The target was Butyrophilin subfamily 3 member A2-like, from Eutheria.

Target sequence: MEDCCRGFLLSHLSYLLLLFQLPAGGSAEEFIVIGPSEPIVAVLGGDITLPCRVSPVMDVENMELRWFRSKFSEAVFIYQNQREQREEQLAQYRGRTSLVKDFLTQGEAAVRIHNVQAFDNGLYTCFFRKGIFYEEAGLELKVAGGLLMYI

Starting minibinder: DEIKELFDEIFDLIREYRKNPKDKELFKKLKKAAKRLLKKAKQNEEAEEYFEYFMKRGGFLIEIIIIILSQ

Predicted starting complex, target first:
Amino acid sequence: MEDCCRGFLLSHLSYLLLLFQLPAGGSAEEFIVIGPSEPIVAVLGGDITLPCRVSPVMDVENMELRWFRSKFSEAVFIYQNQREQREEQLAQYRGRTSLVKDFLTQGEAAVRIHNVQAFDNGLYTCFFRKGIFYEEAGLELKVAGGLLMYI
Amino acid sequence: DEIKELFDEIFDLIREYRKNPKDKELFKKLKKAAKRLLKKAKQNEEAEEYFEYFMKRGGFLIEIIIIILSQ
């Protein structure tokens, strides 16, 4: 009864169930991503840093790092193959962002946004990937001086 | 372009489904998107060129797509 096909499907189904049932950061090589505990406040026209880190402490220099808005494709900054991937970043962020690399070997990374605009206000996701494993954290940027524009 | 956008859509759906694996509507959306990708791959060789690229970025996604399409 379903011998040849069922054995193949059961193997794949078991793998899928493990992937969808595993909590984030569940193995020894695994990590969690930690963002700021409170919203970050920036002044309109100023510069701001969006920091994230992994736990446990590990070198993230060779990971894929992304900061993005509501969708994965809405990239604010992409660090991959130890360099910025500008062509895949949103046009409104190209040339306005940079990666803070001072502590990559200690699991800390941040994106600096220059000349903050009103549309920079809102939610961001920082994303850290090592091979097939990834984790992410949310953070919020509040742009001061733009508050009156929401009334 | 369209192929890359479809891969990104699938990845967003997988990330959402990982957070709520009992959401049957998310699973339906994911299955529909995976079927559309397979159809475009058969119609256009470009999807096969990107396949290896995305395997390096998220290999488990391919296995999930295979399982979804096998149902």
């Amino acid at each position: 009864m379903e011998d040849c096909c069922r054995g193949f499907l059961l193997s794949h189904l078991s793998y899928l169930l493990l992937l969808f049932q595993l909590p984030a950061g569940g193995s020894a090589e695994e990590f969690i991503v930690i963002g700021p505990s409170e919203p970050i406040v920036a002044v309109l026209g100023g510069d701001i840093t969006l920091p994230c880190r992994v736990s446990p402490v590990m070198d993230v220099e060779n990971m894929e790092l992304r900061w993005f808005r509501s969708k994965f494709s809405e990239a604010v900054f992409i660090y991959q193959n130890q360099r910025e991937q500008r062509e895949e970043q949103l046009a409104q962020y190209r040339g306005r962002t940079s990666l803070v690399k001072d502590f990559l070997t200690q699991g800390e990374a941040a994106v600096r946004i220059h000349n903050v605009q009103a549309f920079d206000n809102g939610l961001y996701t920082c994303f850290f990937r090592k091979g097939i494993f990834y984790e992410e954290a949310g953070l919020e940027l509040k742009v001061a001086g733009g508050l009156l524009m929401y009334i | 372009d369209e192929i890359k956008e479809l891969f990104d859509e699938i990845f967003d759906l997988i990330r959402e489904y990982r957070k709520n694996p009992k959401d049957k509507e998310l699973f339906k959306k994911l299955k529909k998107a995976a079927k559309r990708l397979l159809k475009k791959a058969k119609q256009n060789e470009e999807a096969e060129e990107y396949f290896e690229y995305f395997m390096k970025r998220g290999g488990f996604l391919i296995e999930i797509i295979i399982i979804i399409l096998s149902q």

Every structure and every effect on binding described here was predicted by computation, not measured.

## Round 1: Lys56 and Phe60

Editing binder Lys56 to Asn and Phe60 to Met left the ranking about level with the starting design, which remained the incumbent. Position 56 kept its hydrogen bond to target Arg129, made through the backbone. Met60 lost the ring's contacts with target Leu19, Ile132 and Tyr134 as the binder shifted, and the contacts did not reveal why this was tolerated.

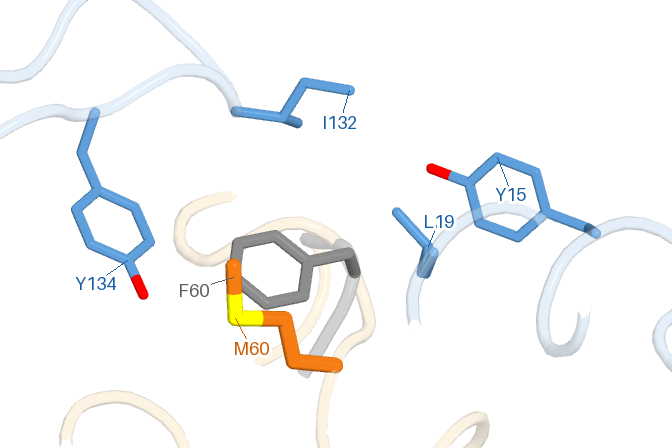
Binder Phe60 to Met is shown with target Tyr15, Leu19, Ile132 and Tyr134, with the old side chain gray, the new one orange and target residues blue. Throughout, dashed lines are the polar contacts of just the one model drawn; the text goes by what most predictions agree on, which may be fewer bonds.

## Round 2: Arg15 and Glu63

With Arg15 to Glu and Glu63 to Ile, the binder ranked lower. Arg15 had rested against target Phe68 and Tyr134 and formed a salt bridge with Glu136, whereas binder Glu63 had only grazed target Tyr15. The variant could not be placed reliably. An acid facing target Glu136 was the likelier cause, though neither edit was tested alone.

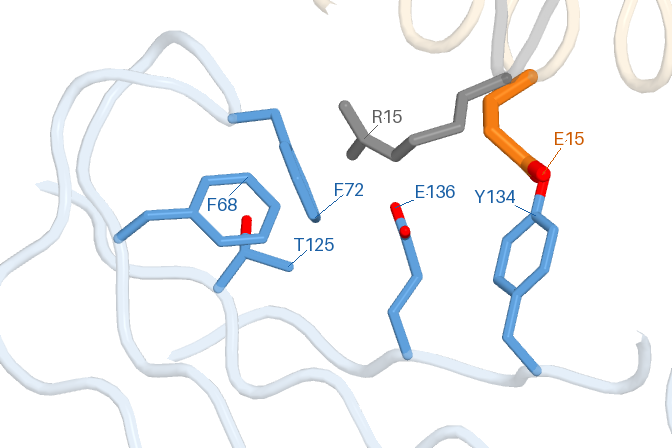
Binder Arg15 to Glu is overlaid on the earlier pose, beside target Phe68, Tyr134 and Glu136.

## Round 3: Arg57, Glu63 and Ile66

Arg57 to Glu, Glu63 to Tyr and Ile66 to Met together ranked about the same as the incumbent and were dropped. Glu57 removed a positive charge near target Arg66. In a shifted pose, binder Tyr63, Met66 and Ile67 together covered target Leu9, His12, Leu13 and Leu16, but the added packing brought no net benefit.

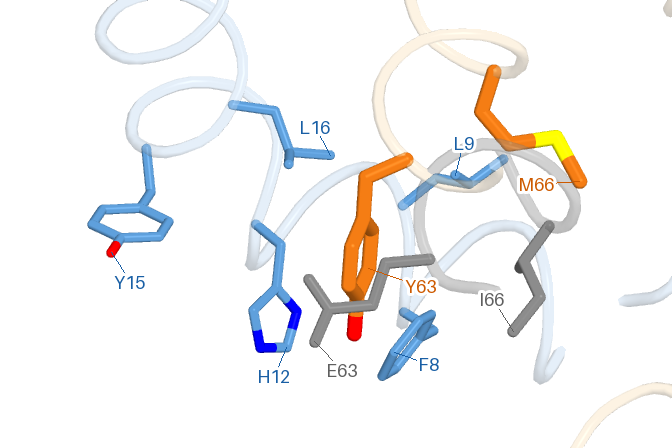
Binder Glu63 to Tyr and Ile66 to Met appear with target Leu9, His12, Tyr15 and Leu16.

## Round 4: Arg15 and Pro21

Pairing Arg15 to Val with Pro21 to Val ranked lower, leaving the binder's placement uncertain. Pro21, in a loop, had only brushed target Phe20. Valine lacks the length and charge to pair with target Glu136, so losing the arginine may have been costly even without charge repulsion.

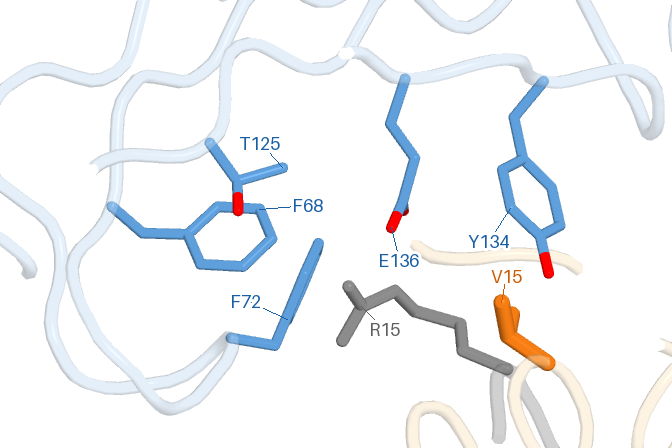
Binder Arg15 to Val is overlaid on the earlier pose, near target Phe68, Tyr134 and Glu136.

## Round 5: Phe11, Asp12 and Glu63

A variant carrying Phe11 to Leu, Asp12 to Tyr and Glu63 to Arg ranked lower. On the binder's first helix, Phe11 had sat against target Phe72, Phe127 and Tyr134, while Asp12 had touched target Lys71 and hydrogen bonded to the Phe72 backbone. No dependable pose emerged, and the loss could not be assigned to one edit.

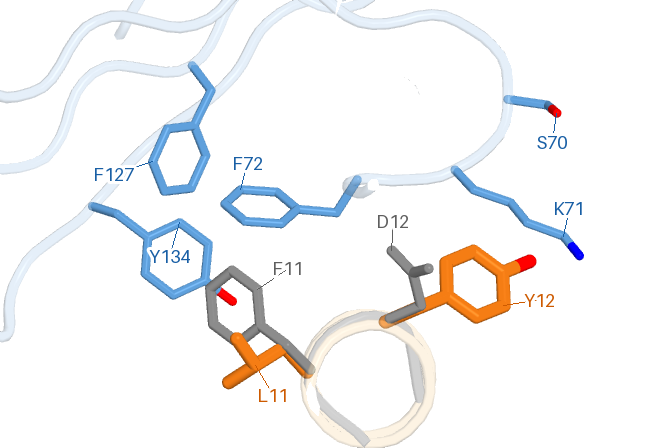
Binder Phe11 to Leu and Asp12 to Tyr are overlaid on the earlier pose, with target Lys71, Phe72, Phe127 and Tyr134.

## Round 6: Phe11

Phe11 to Met alone ranked higher and became the incumbent. Methionine met the same target rings, Phe72, Phe127 and Tyr134, while a shift in pose added packing between binder Arg15 and target Glu136. A flexible nonpolar chain may have fitted this aromatic patch more easily than a rigid ring.

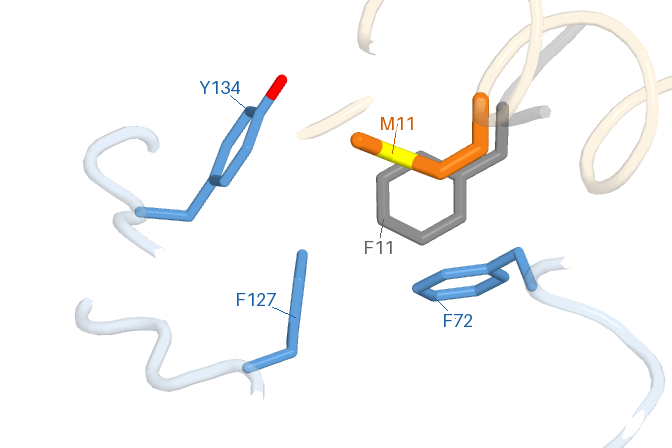
Binder Phe11 to Met is shown with target Phe72, Phe127 and Tyr134, the old binder overlaid on the new pose.

## Round 7: Lys24

Lys24 to Glu made no appreciable difference to the ranking and was not kept. Neither side chain, on the binder's second helix, held a contact with the target. The pose moved, however, giving binder Arg57 a salt bridge to target Glu88 and costing binder Arg15 its packing against target Glu136.

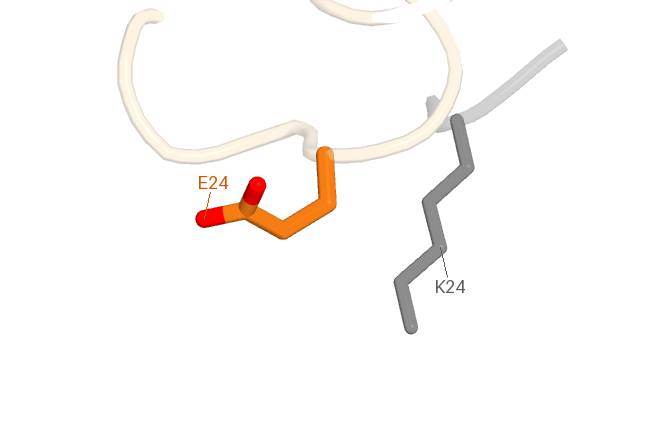
Binder Lys24 to Glu is shown, with no target residue near enough to draw.

## Round 8: Met11

After Met11 to Lys, the design ranked far lower. Methionine had lain among target Phe72, Phe127 and Tyr134, and the lysine variant had no reliable placement. Both side chains are long and flexible, so the probable problem was burying a charge against nonpolar rings.

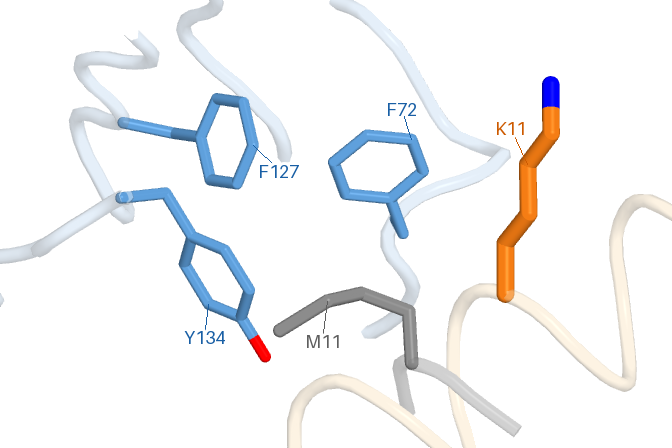
Binder Met11 to Lys appears with target Phe72, Phe127 and Tyr134.

## Round 9: Leu38 and Arg57

Leu38 to Phe with Arg57 to Val ranked higher, and both were carried forward. Neither new residue steadily touched the target, but Val57 removed the like charge near target Arg66. As the pose shifted, binder Phe60 traded target Phe127 for Tyr134, binder Ile62 reached target Leu17, and binder Met11 left target Tyr134. Less repulsion may have helped, though removing Arg57 had brought no gain in round 3, and Phe38 could have acted through the binder's fold.

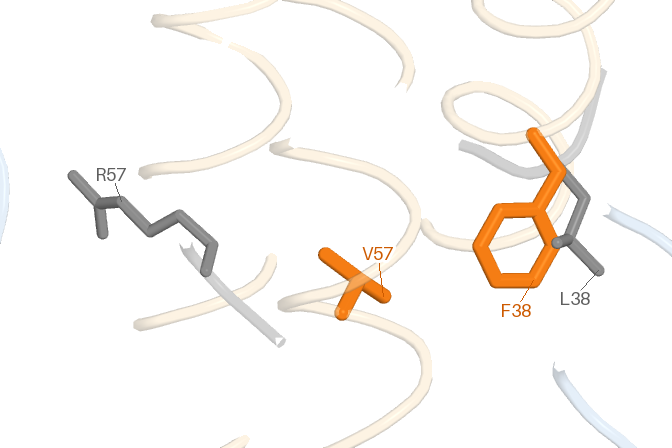
Binder Arg57 to Val and Leu38 to Phe are shown with the old binder overlaid on the new pose and no target residue within drawing range.

## Round 10: Asp8, Ile14 and Phe60

The combination of Asp8 to Glu, Ile14 to Met and Phe60 to Tyr ranked lower. Glu8 kept target Ser73 but lost Phe72, and Met14 settled against target Tyr134. Tyr60 exchanged target Ile132 and Tyr134 for Phe72 and Phe127, adding a hydrogen bond to target Glu64. These mixed changes did not clearly explain the drop.

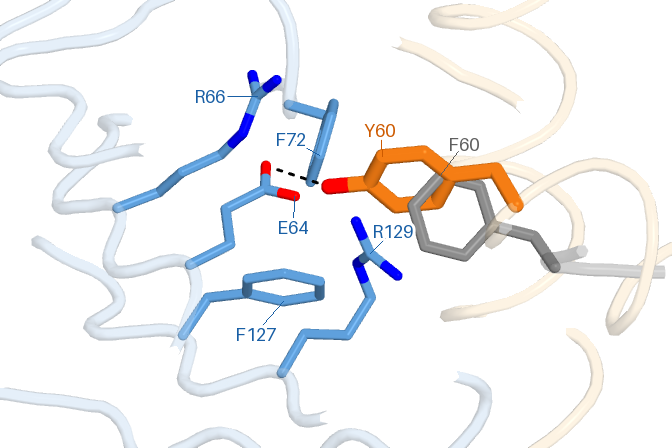
Binder Phe60 to Tyr is shown with target Glu64, Phe72, Phe127 and Arg129, the old binder overlaid on the new pose.

## Round 11: Arg18, Phe54 and Ile65

Arg18 to Val, Phe54 to Val and Ile65 to Gly gave a design that ranked far lower and could not be confidently positioned. Arg18 had lain against target Tyr134, hydrogen bonded to its backbone and paired with Glu135. Binder Phe54 had touched target Leu10. Valines probably could not replace these contacts, and glycine may have loosened the third helix.

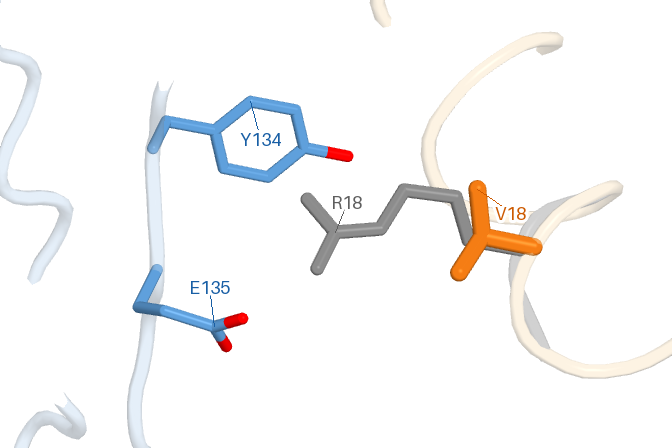
Binder Arg18 to Val is overlaid on the earlier pose, beside target Tyr134 and Glu135.

## Round 12: Lys19

On its own, Lys19 to Tyr ranked far lower, with no trustworthy pose. Lys19 had formed a salt bridge with target Glu136 at the start but only skimmed it in the incumbent. So faint a contact hardly explained the fall, although positive charge near this acidic stretch may still have mattered.

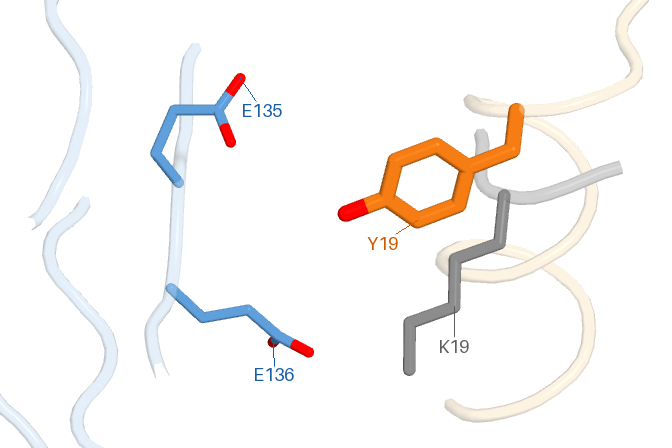
Binder Lys19 to Tyr appears with target Glu135 and Glu136.

## Round 13: Lys19, Glu45 and Ala47

Changing Lys19 to Met, Glu45 to Ile and Ala47 to Glu sent the ranking far lower. Met19 and Glu47 had no lasting target partners. The binder moved, bringing Ile45 against target Tyr15 and Leu19 and binder Phe38 against target Leu16, among other new contacts. Losing Lys19 was a plausible cause given round 12, but it was not isolated here.

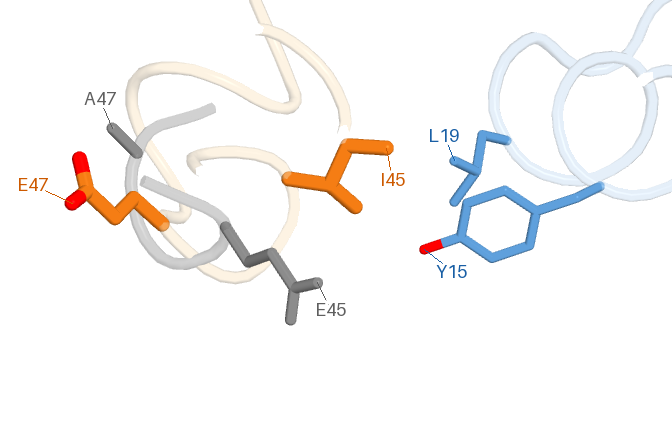
Binder Glu45 to Ile and Ala47 to Glu are shown with target Tyr15 and Leu19, the old binder overlaid on the new pose.

## Round 14: Glu45

Glu45 to Thr ranked lower than the incumbent. This binder loop position lost its glancing contact with target Arg6, while binder Phe54 and Ile62 reached target Leu16 and Phe20, respectively, in a shifted pose. The contacts offered no clear reason for the decline.

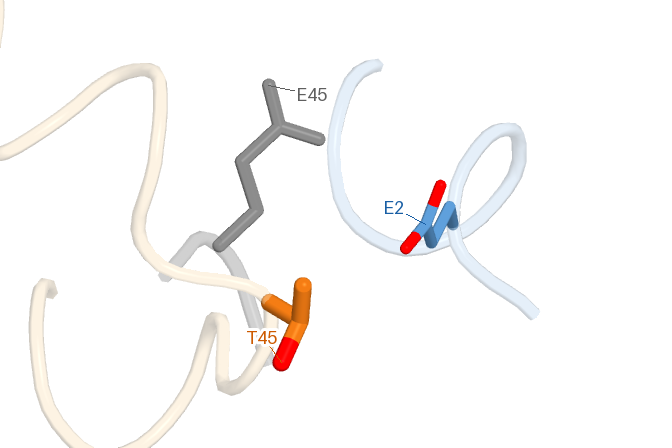
Binder Glu45 to Thr is shown with target Glu2, the old binder overlaid on the new pose.

## Round 15: Arg15, Glu45 and Phe51

With Arg15 to Ala, Glu45 to Ala and Phe51 to Ile, the design ranked far lower, and its pose was unresolved. Binder positions 45 and 51 had made little or no target contact. Suspicion therefore fell on losing Arg15's hold on target Phe68, Tyr134 and Glu136, in line with rounds 2 and 4.

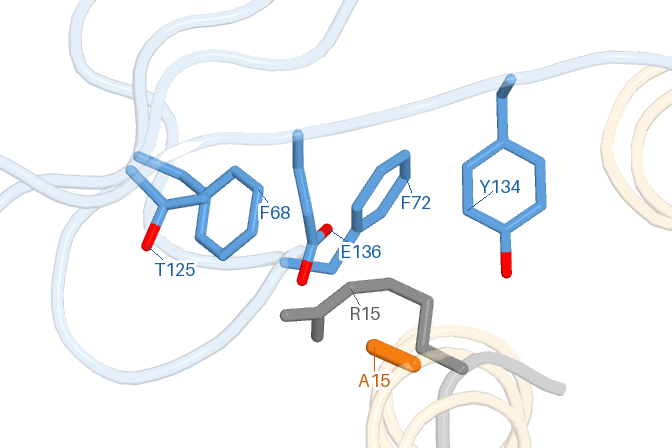
Binder Arg15 to Ala appears with target Phe68, Tyr134 and Glu136.

## Round 16: Tyr17, Arg18 and Glu45

Tyr17 to Phe, Arg18 to Lys and Glu45 to Pro together ranked far higher, and all were kept. Position 17 still had no stable target contact. Lys18 preserved arginine's interactions with target Tyr134 and Glu135, while Pro45 gained a backbone hydrogen bond to target Arg6, perhaps by stiffening the binder's loop.

The pose also shifted, bringing binder Lys4, Phe7 and Asp8 against target Ser73, Phe72 and Lys71, respectively. Binder Met11 left target Phe127, and binder Asp12 lost its packing against target Lys71 and its hydrogen bond to Phe72. No single edit could be credited.

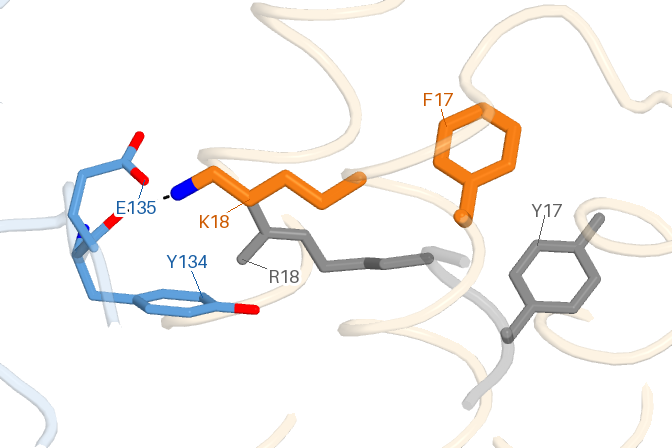
Binder Arg18 to Lys and Tyr17 to Phe appear with target Tyr134 and Glu135.

## What the predictions favored

The round 16 design was the best overall, ranking far higher than the start with a confidently predicted interface. It carried Phe11 to Met, Tyr17 to Phe, Arg18 to Lys, Leu38 to Phe, Glu45 to Pro and Arg57 to Val.

Final minibinder: DEIKELFDEIMDLIREFKKNPKDKELFKKLKKAAKRLFKKAKQNPEAEEYFEYFMKVGGFLIEIIIIILSQ

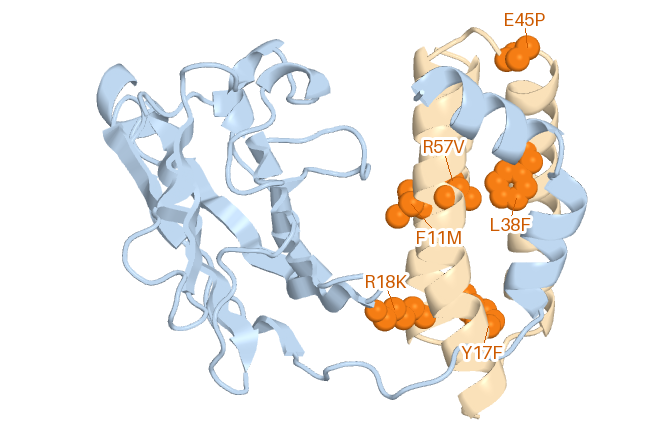
The whole final complex is shown with the target pale blue, the binder pale orange and side chains that differ from the start as orange spheres.

The clearest preferences lay on the binder's first helix. At position 11, beside target Phe72, the predictions favored flexible, nonpolar methionine over phenylalanine, and strongly over lysine. They also favored long, positive side chains facing target Glu135 and Glu136: arginine at 15, lysine or arginine at 18, and lysine nearby at 19. Every variant that removed one of these charges ranked lower, though only position 19 was edited alone. Binder Asp8 and Asp12 completed this face, with hydrogen bonding to target Ser73 and a salt bridge to target Lys71, respectively.

The third helix supplied mainly nonpolar packing in the final model, with less evidence for each position. Binder Phe51 and Phe54 covered target Leu9 and Leu10, and binder Phe60 met target Phe72, Phe127, Arg129 and Tyr134. Proline at binder position 45 and valine at 57 were favored only in combination with other edits. The predictions argued against placing a charge in the aromatic patch, stripping positive charge from binder positions 15, 18 or 19, or assuming that added contacts alone would improve a design.